# A nanobody against ferrous iron transport protein A

A protein surface that mixes acidic, basic and nonpolar side chains poses an awkward problem: a charge that attracts one residue may repel the next, and covering a greasy patch may strip water from a polar neighbor. Here that surface belongs to ferrous iron transport protein A from Candidatus Cloacimonadota, and the binder is a 122-residue nanobody. All structures and binding effects described are computed, and none is measured.

Target sequence: MHSNRNRNRNRSRRFGARLFFAPKPCPCEKGECVPLKDLQEDQSAVITRNGNLATLERGLNQGMKITMFRNETSEPNLIIAVGDARYVLDRRLAAVIMVRVL

Starting nanobody: DVQLVESGGGSVQAGGSLRLSCAASGRTSSIVRMAWFRQAPGKEREFVVAIVLKNGYTSYADSVKGRFTISVDNAKDTVYLQMNSLKPEDTAVYYCAAETEENVYPDGGRYWGLGTQVTVSS

The predicted pose of the binder on its target:
Amino acid sequence: MHSNRNRNRNRSRRFGARLFFAPKPCPCEKGECVPLKDLQEDQSAVITRNGNLATLERGLNQGMKITMFRNETSEPNLIIAVGDARYVLDRRLAAVIMVRVL
Amino acid sequence: DVQLVESGGGSVQAGGSLRLSCAASGRTSSIVRMAWFRQAPGKEREFVVAIVLKNGYTSYADSVKGRFTISVDNAKDTVYLQMNSLKPEDTAVYYCAAETEENVYPDGGRYWGLGTQVTVSS
């Protein structure tokens, strides 16, 4: 069935027999999170809240690191980079996805 | 590990100015973002400003835009907060915070200084 053995190799800590410290939450302090639509080009951010099912199914989950590739405010869409992939996003959806600038 | 030391706090009358400093030491090359937060008595700690060290991009809380300016001196691993047009509601303990690459993505907290008191009297 599903094994999570590989999630602990380089970036995360395995619960149980492996020695690790529980990660501290990375909270948004009051006022710290901004809408994704306000992220400037070439800024990276971490998704802190996303309630949009279609983008969640594409992997835009809380904790995902993204980079703004194109954000022309007069245009209806913006483009973010998630790893090697580019993702075109309606600006109105980007207005309700919250991020914390890295 | 990263250590942060704030300085520059003090008392000032409304309308005055103060400049806070935050000196980072330790694994400073791994720092990706530095920020200032503040906490007034009886209130939750709140975000003030952040700067992304790679590209210099800044984010300001609405309550301080136009009055506060963050800057960084990469040669000294020091970030500054210039606070102008201070108001009594700016009275708080101001904390410097730093985030490294490994602390940002879901395993992370951030490193904090001990804080410096800013008091703005009417």

Numbering runs sequentially along each chain and follows no antibody scheme. Every mutation is in the binder and is made on the running best. That is initially the starting nanobody, which has no reliable modelled placement on the target.

## 1. p.Asn55Gly

If p.Asn55Gly is introduced, the predicted verdict for binding is essentially no change. Removing this CDR2 amide side chain should loosen the loop, but the binder still finds no dependable position, so there are no contacts to interpret. The starting design stays.

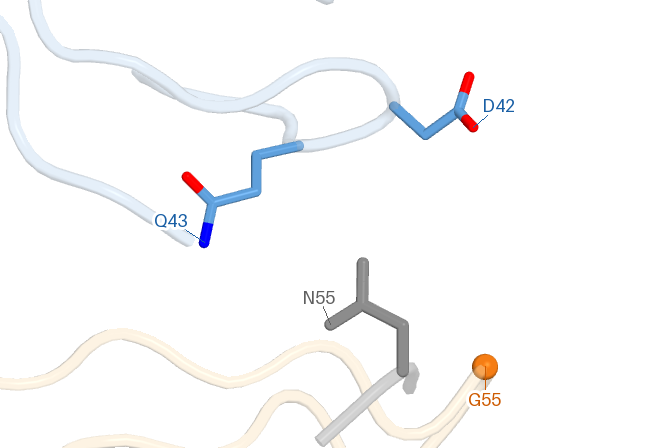
Close-up of p.Asn55Gly near target Asp42 and Gln43, with the old side chain gray, the new one orange and target residues blue. In every panel, a dashed line is a polar contact in that particular model; the text goes by what most predictions agree on, which may be fewer bonds.

## 2. p.Val52Ile/p.Tyr57Trp

The predicted interaction between the target and the p.Val52Ile/p.Tyr57Trp variant benefits. A credible complex appears, with both CDR2 residues at the target's C-terminal end: Ile52 rests against Val101 and Leu102, and Trp57 against Val101. Larger hydrophobic side chains plausibly cover this nonpolar patch better, though neither can be credited alone. Both carry forward.

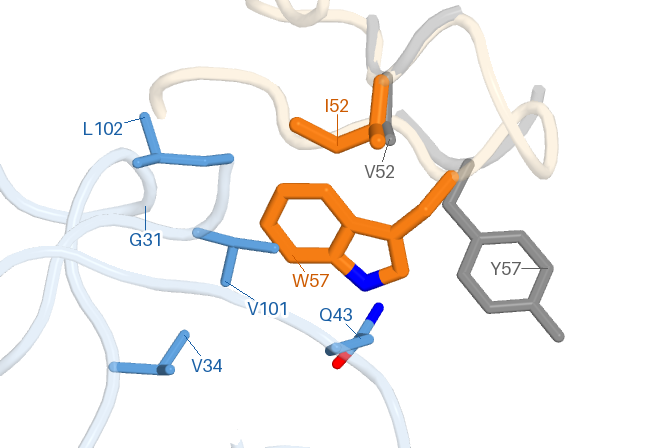
p.Val52Ile/p.Tyr57Trp near target Gln43, Val101 and Leu102, with the old binder laid onto the new pose.

## 3. p.Arg33Pro/p.Tyr105Phe

Carrying p.Arg33Pro/p.Tyr105Phe, the binder is impaired in predicted binding relative to the running best. In the parent, CDR1 Arg33 forms a salt bridge with target Glu32, hydrogen-bonds to the backbone of target Val101 and lies against target Arg100 despite their like charges. CDR3 Tyr105 touches target Gly63.

The variant has no trustworthy placement and is dropped. Proline offers neither charge nor a hydrogen-bond donor, making it a likelier cause than the missing tyrosine hydroxyl.

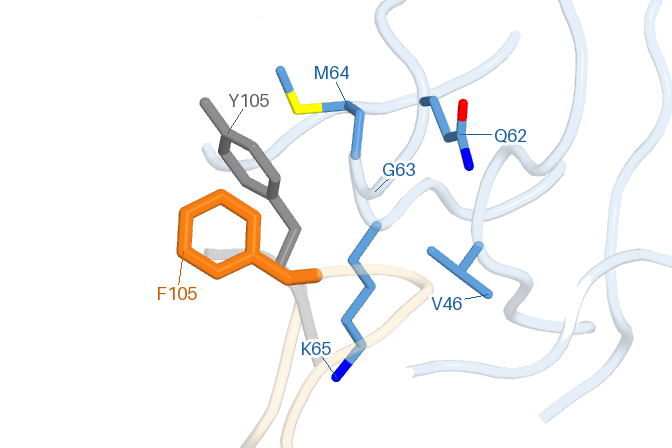
p.Tyr105Phe near target Val46, Gln62 and Gly63, overlaid on the earlier pose.

## 4. p.Val32Ile/p.Arg33Asp

Computed scoring of p.Val32Ile/p.Arg33Asp places it below the running best. Binder Val32, in CDR1, has no lasting contact to lose, whereas Asp33 puts an acid where arginine pairs with target Glu32. Turning attraction into repulsion could explain why the complex becomes uncertain, although the isoleucine may contribute. Neither is kept.

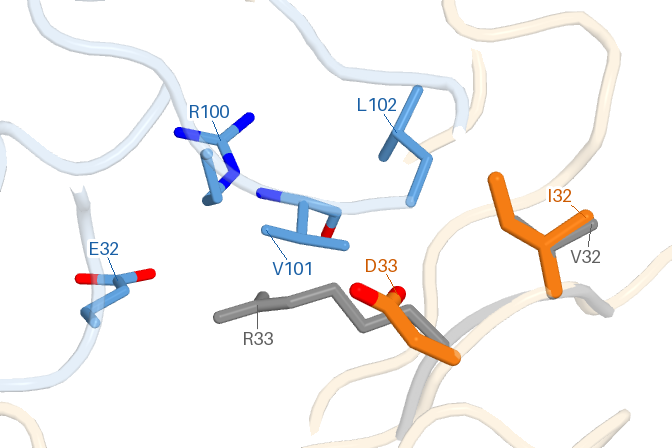
p.Val32Ile/p.Arg33Asp near target Glu32, Arg100 and Val101, overlaid on the earlier pose.

## 5. p.Tyr105Lys/p.Arg110His

Relative to the running best, p.Tyr105Lys/p.Arg110His weakens the predicted association with the target. CDR3 Arg110 provides a second salt bridge to target Glu32, also close to target Arg100. Histidine is shorter and mostly neutral, so it is unlikely to preserve that pairing, while lysine removes the ring that meets target Gly63. Either loss could explain why no clear binding position remains. The pair is discarded.

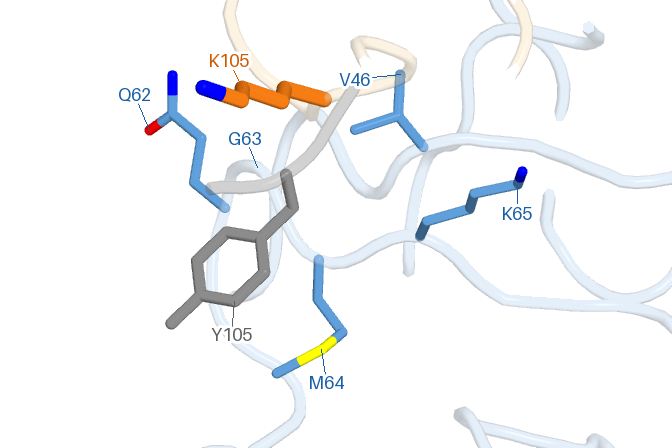
p.Tyr105Lys near target Val46, Gly63 and Lys65, overlaid on the earlier pose.

## 6. p.Arg110Thr

It seems that p.Arg110Thr, placed in the running best, is highly unfavorable to predicted binding. This mutation alone is enough to leave the complex unresolved. Threonine has neither the reach nor the charge to pair with target Glu32, suggesting that the salt bridge is worth more than any relief from repulsion by target Arg100. Arg110 stays.

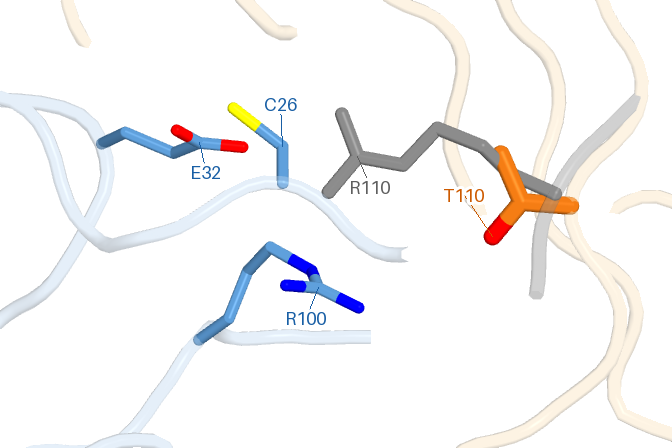
p.Arg110Thr near target Cys26, Glu32 and Arg100, overlaid on the earlier pose.

## 7. p.Glu99Tyr/p.Tyr105Phe

With p.Glu99Tyr/p.Tyr105Phe introduced, the computed verdict for binding is little or no change. CDR3 position 99 trades a salt bridge with target Arg100 for a hydrogen bond to target Glu32, and Phe105 keeps the contact with target Gly63. The binder shifts, and its Val104 backbone gains a hydrogen bond to target Arg100.

The new bonds may offset the lost one. Phenylalanine at 105 appears tolerable here, which points further toward proline as the problem in variant 3. The running best is unchanged.

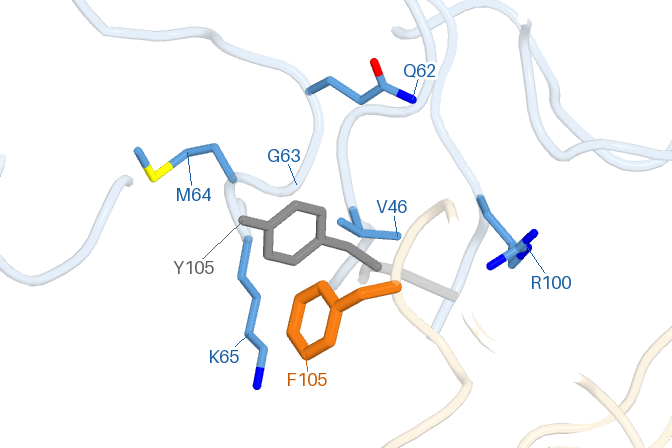
p.Tyr105Phe near target Val46, Gln62, Gly63 and Arg100.

## 8. p.Val104Asp/p.Tyr105Asn

The modelled interaction between the target and the p.Val104Asp/p.Tyr105Asn variant is about as favorable as before. In the parent, these CDR3 residues lean on target Leu102 and Gly63, respectively. Their polar replacements make no persistent contact, and the binder sits in a different orientation. The tie therefore says little about what these positions need in the original arrangement, and the mutations are not adopted.

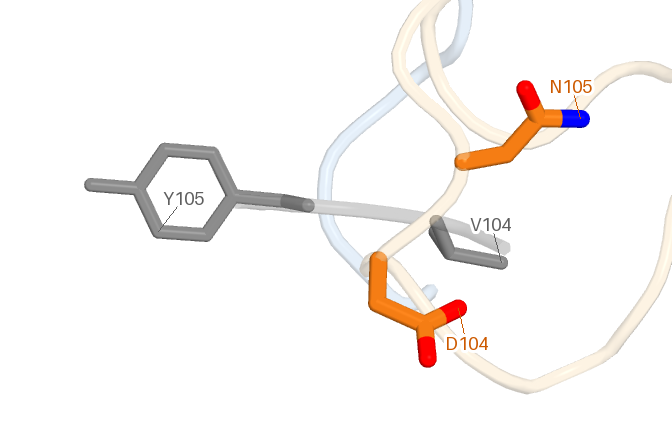
p.Val104Asp/p.Tyr105Asn, with the old binder laid onto the new pose and no target residue close enough to draw.

## 9. p.Ser59Asp

Carrying p.Ser59Asp, the binder is severely impaired in predicted binding compared with the running best. CDR2 Ser59 has no steady contact with the target, yet the variant cannot be placed reliably. Lost contacts do not explain this, though the added carboxylate may be repelled by nearby target Glu32. Serine stays.

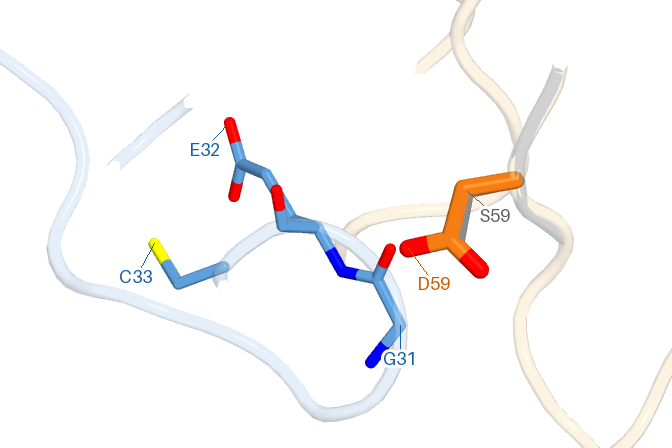
p.Ser59Asp near target Gly31, Glu32 and Cys33, overlaid on the earlier pose.

## 10. p.Arg33Leu/p.Arg110Phe

Scoring of p.Arg33Leu/p.Arg110Phe places its predicted binding far below the running best. Both salt bridges to target Glu32 are removed at once, and no convincing complex forms. Leucine and phenylalanine supply bulk but cannot satisfy a carboxylate, so this spot probably needs more than filling. Both arginines are retained.

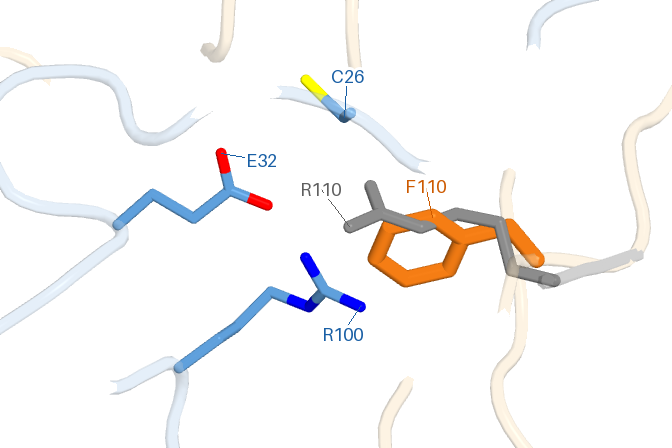
p.Arg110Phe near target Cys26, Glu32 and Arg100, overlaid on the earlier pose.

## 11. p.Trp57Tyr/p.Arg110Glu

Against the running best, p.Trp57Tyr/p.Arg110Glu greatly weakens the computed association. Position 57 returns to a smaller ring where tryptophan covers target Val101, and position 110 reverses its charge. Glutamate could in principle attract target Arg100, but it would also face target Glu32. The binder loses its defined placement, with the blame impossible to divide, and the variant is set aside.

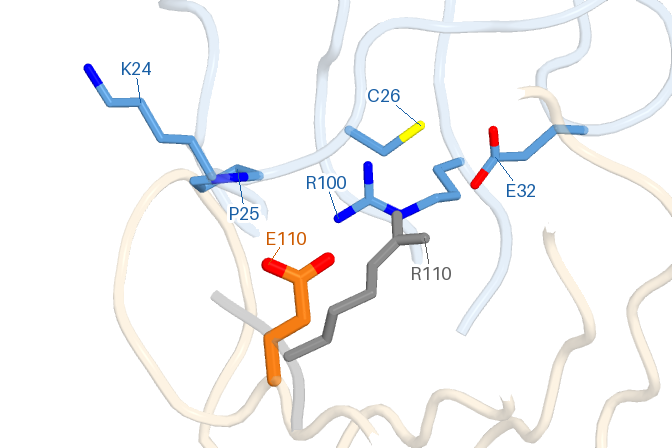
p.Arg110Glu near target Lys24, Glu32 and Arg100, overlaid on the earlier pose.

## 12. p.Glu99Asp/p.Pro106Asp

In the running best, p.Glu99Asp/p.Pro106Asp appears favorable to predicted binding. The residues' own contacts do not explain it: Asp99 loses the salt bridge to target Arg100 and sits near the like-charged target Glu32, while CDR3 position 106 has no steady contact before or after.

The binder does shift, bringing its Tyr105 against target Lys65 and its Asp107 against target Pro27. Replacing a rigid proline may let the loop settle differently, but the two effects are not separated. Both mutations carry forward.

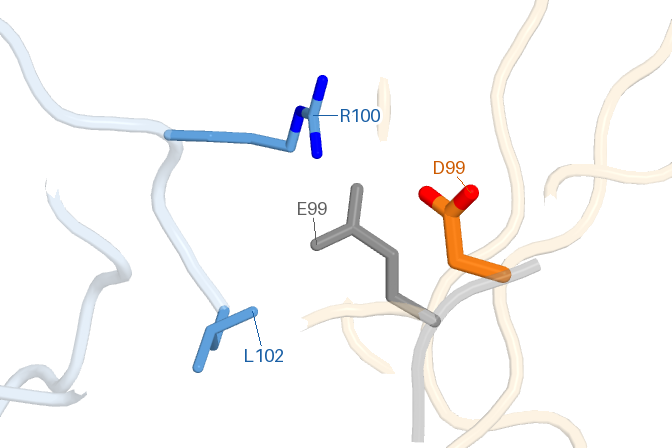
p.Glu99Asp near target Arg100 and Leu102.

## 13. p.Asn55Thr

If p.Asn55Thr is introduced, the predicted verdict for binding is improvement. Neither asparagine nor threonine holds a contact with the target, although the binder moves somewhat. The branched side chain may influence the shape of CDR2, but the contacts offer no explanation. Thr55 joins the running best.

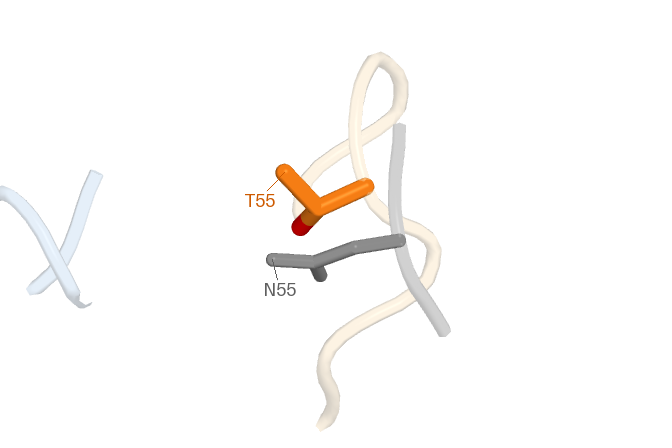
p.Asn55Thr, with no target residue close enough to draw.

## 14. p.Ile52Phe/p.Arg110Gln

The predicted interaction between the target and the p.Ile52Phe/p.Arg110Gln variant suffers badly. Ile52 lies against target Leu102, where a rigid ring may fit less well. Glutamine at 110 can donate hydrogen bonds but cannot replace the charge that pairs with target Glu32. The model no longer settles on a complex, and neither mutation is kept.

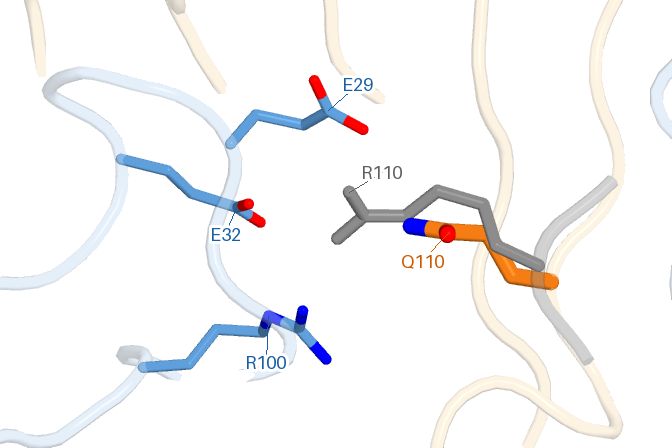
p.Arg110Gln near target Glu29, Glu32 and Arg100, overlaid on the earlier pose.

## 15. p.Ile52Phe/p.Arg110Asn

Carrying p.Ile52Phe/p.Arg110Asn, the binder is much impaired in modelled binding relative to the running best. The shorter amide is likewise unable to form a salt bridge with target Glu32, and the placement is again uncertain. Since losing Arg110 alone is so costly in variant 6, neither of these two pairs shows whether Phe52 is itself harmful. Ile52 and Arg110 stay.

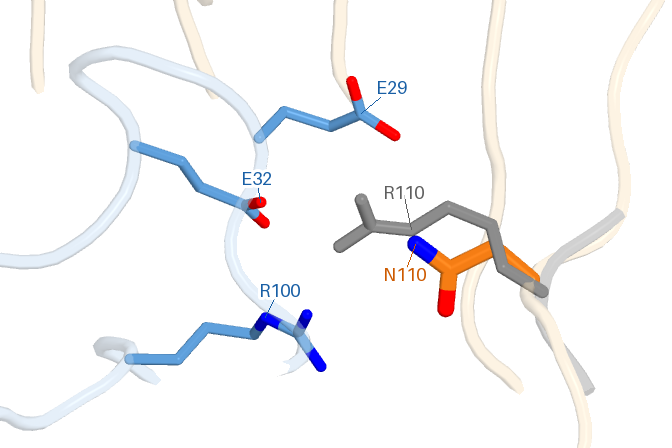
p.Arg110Asn near target Glu29, Glu32 and Arg100, overlaid on the earlier pose.

## 16. p.Asp99Leu/p.Tyr111His

Computed scoring of p.Asp99Leu/p.Tyr111His places it far above the running best. Leucine removes a negative charge beside target Glu32 and nestles against target Arg100, whose side chain has a nonpolar stretch. CDR3 position 111 makes no stable contact as either residue.

Binder Ile52 regains target Val101, and binder Tyr105 now meets target Pro27 and hydrogen-bonds to target Gln62, while binder Asp107 leaves Pro27. Less repulsion and better packing at 99 are a plausible reason for the gain, but His111 may share the credit. Both carry forward.

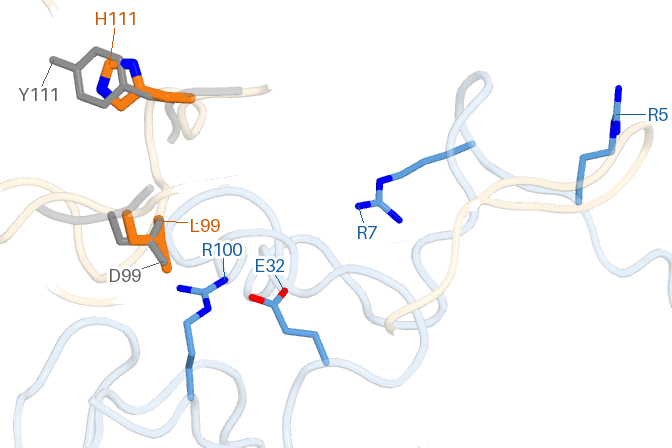
p.Asp99Leu/p.Tyr111His near target Arg5, Arg7, Glu32 and Arg100.

## 17. p.Trp57His/p.Asp106Thr

Relative to the running best, p.Trp57His/p.Asp106Thr sharply weakens the predicted association. Trp57 spans target Gln43 and Val101, whereas histidine keeps Gln43, adding a hydrogen bond, but loses Val101. Asp106 only grazes target Pro27 and Arg100, and threonine instead rests on target Pro23.

As the binder shifts, its Arg33 packs against target Glu32 and its Arg110 hydrogen-bonds to the target Pro27 backbone. However, Ile52 leaves target Val101, Tyr105 leaves target Pro27, and the Val104 backbone loses its bond to target Arg100. The new polar contacts apparently do not repay these losses, and the pair is rejected.

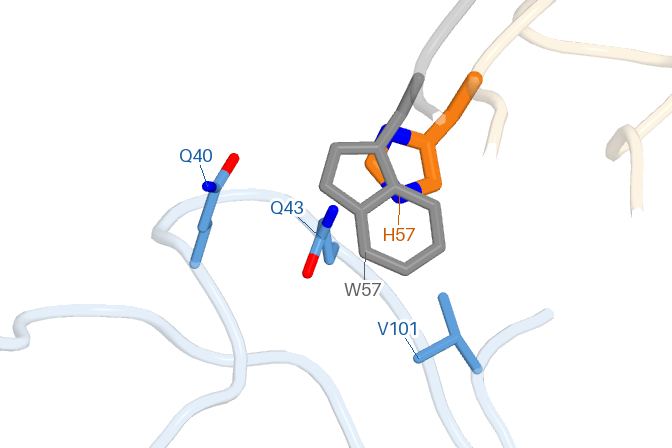
p.Trp57His near target Gln40, Gln43 and Val101.

## The resulting design

The overall best is variant 16, which differs from the start by p.Val52Ile/p.Asn55Thr/p.Tyr57Trp/p.Glu99Leu/p.Pro106Asp/p.Tyr111His. Its predicted binding is far better than that of the start, and its interface is modelled with confidence.

Final nanobody: DVQLVESGGGSVQAGGSLRLSCAASGRTSSIVRMAWFRQAPGKEREFVVAIILKTGWTSYADSVKGRFTISVDNAKDTVYLQMNSLKPEDTAVYYCAALTEENVYDDGGRHWGLGTQVTVSS

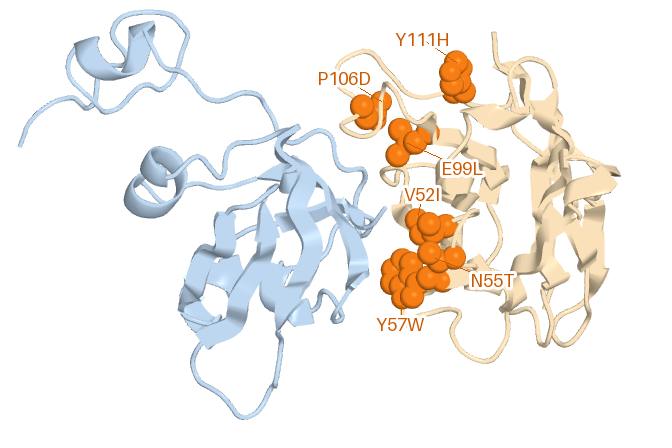
The whole final complex, with the target pale blue, the binder pale orange and side chains that differ from the start as orange spheres.

## What the predictions favor on this target

The predictions favor long, positive side chains at binder positions 33 and 110, both paired with target Glu32. Every variant lacking either arginine fares worse, though only Arg110 is changed alone. The best design has leucine at 99 against target Arg100, and the original salt bridge there appears dispensable.

The nonpolar patch at target Val101 and Leu102 suits hydrophobic cover from binder Ile52, Trp57 and Val104. An aromatic ring at binder 105 fits among target Pro27, Val46, Gln62 and Gly63, and the backbones of binder 104 and 105 hydrogen-bond to target Arg100. Thr55 is favored without a clear contact-based reason.

The framework also contributes, although no mutation tests it. Binder Phe37, Glu44, Arg45, Glu46, Phe47 and Trp112 hold the target loop from Glu29 to Glu32, including a salt bridge from Arg45 to Glu29 and a backbone hydrogen bond from Phe47 to Lys30.

The models argue against neutralizing or reversing either key arginine, placing an acid at binder 59, and giving up hydrophobic cover of target Val101 in exchange for a hydrogen bond.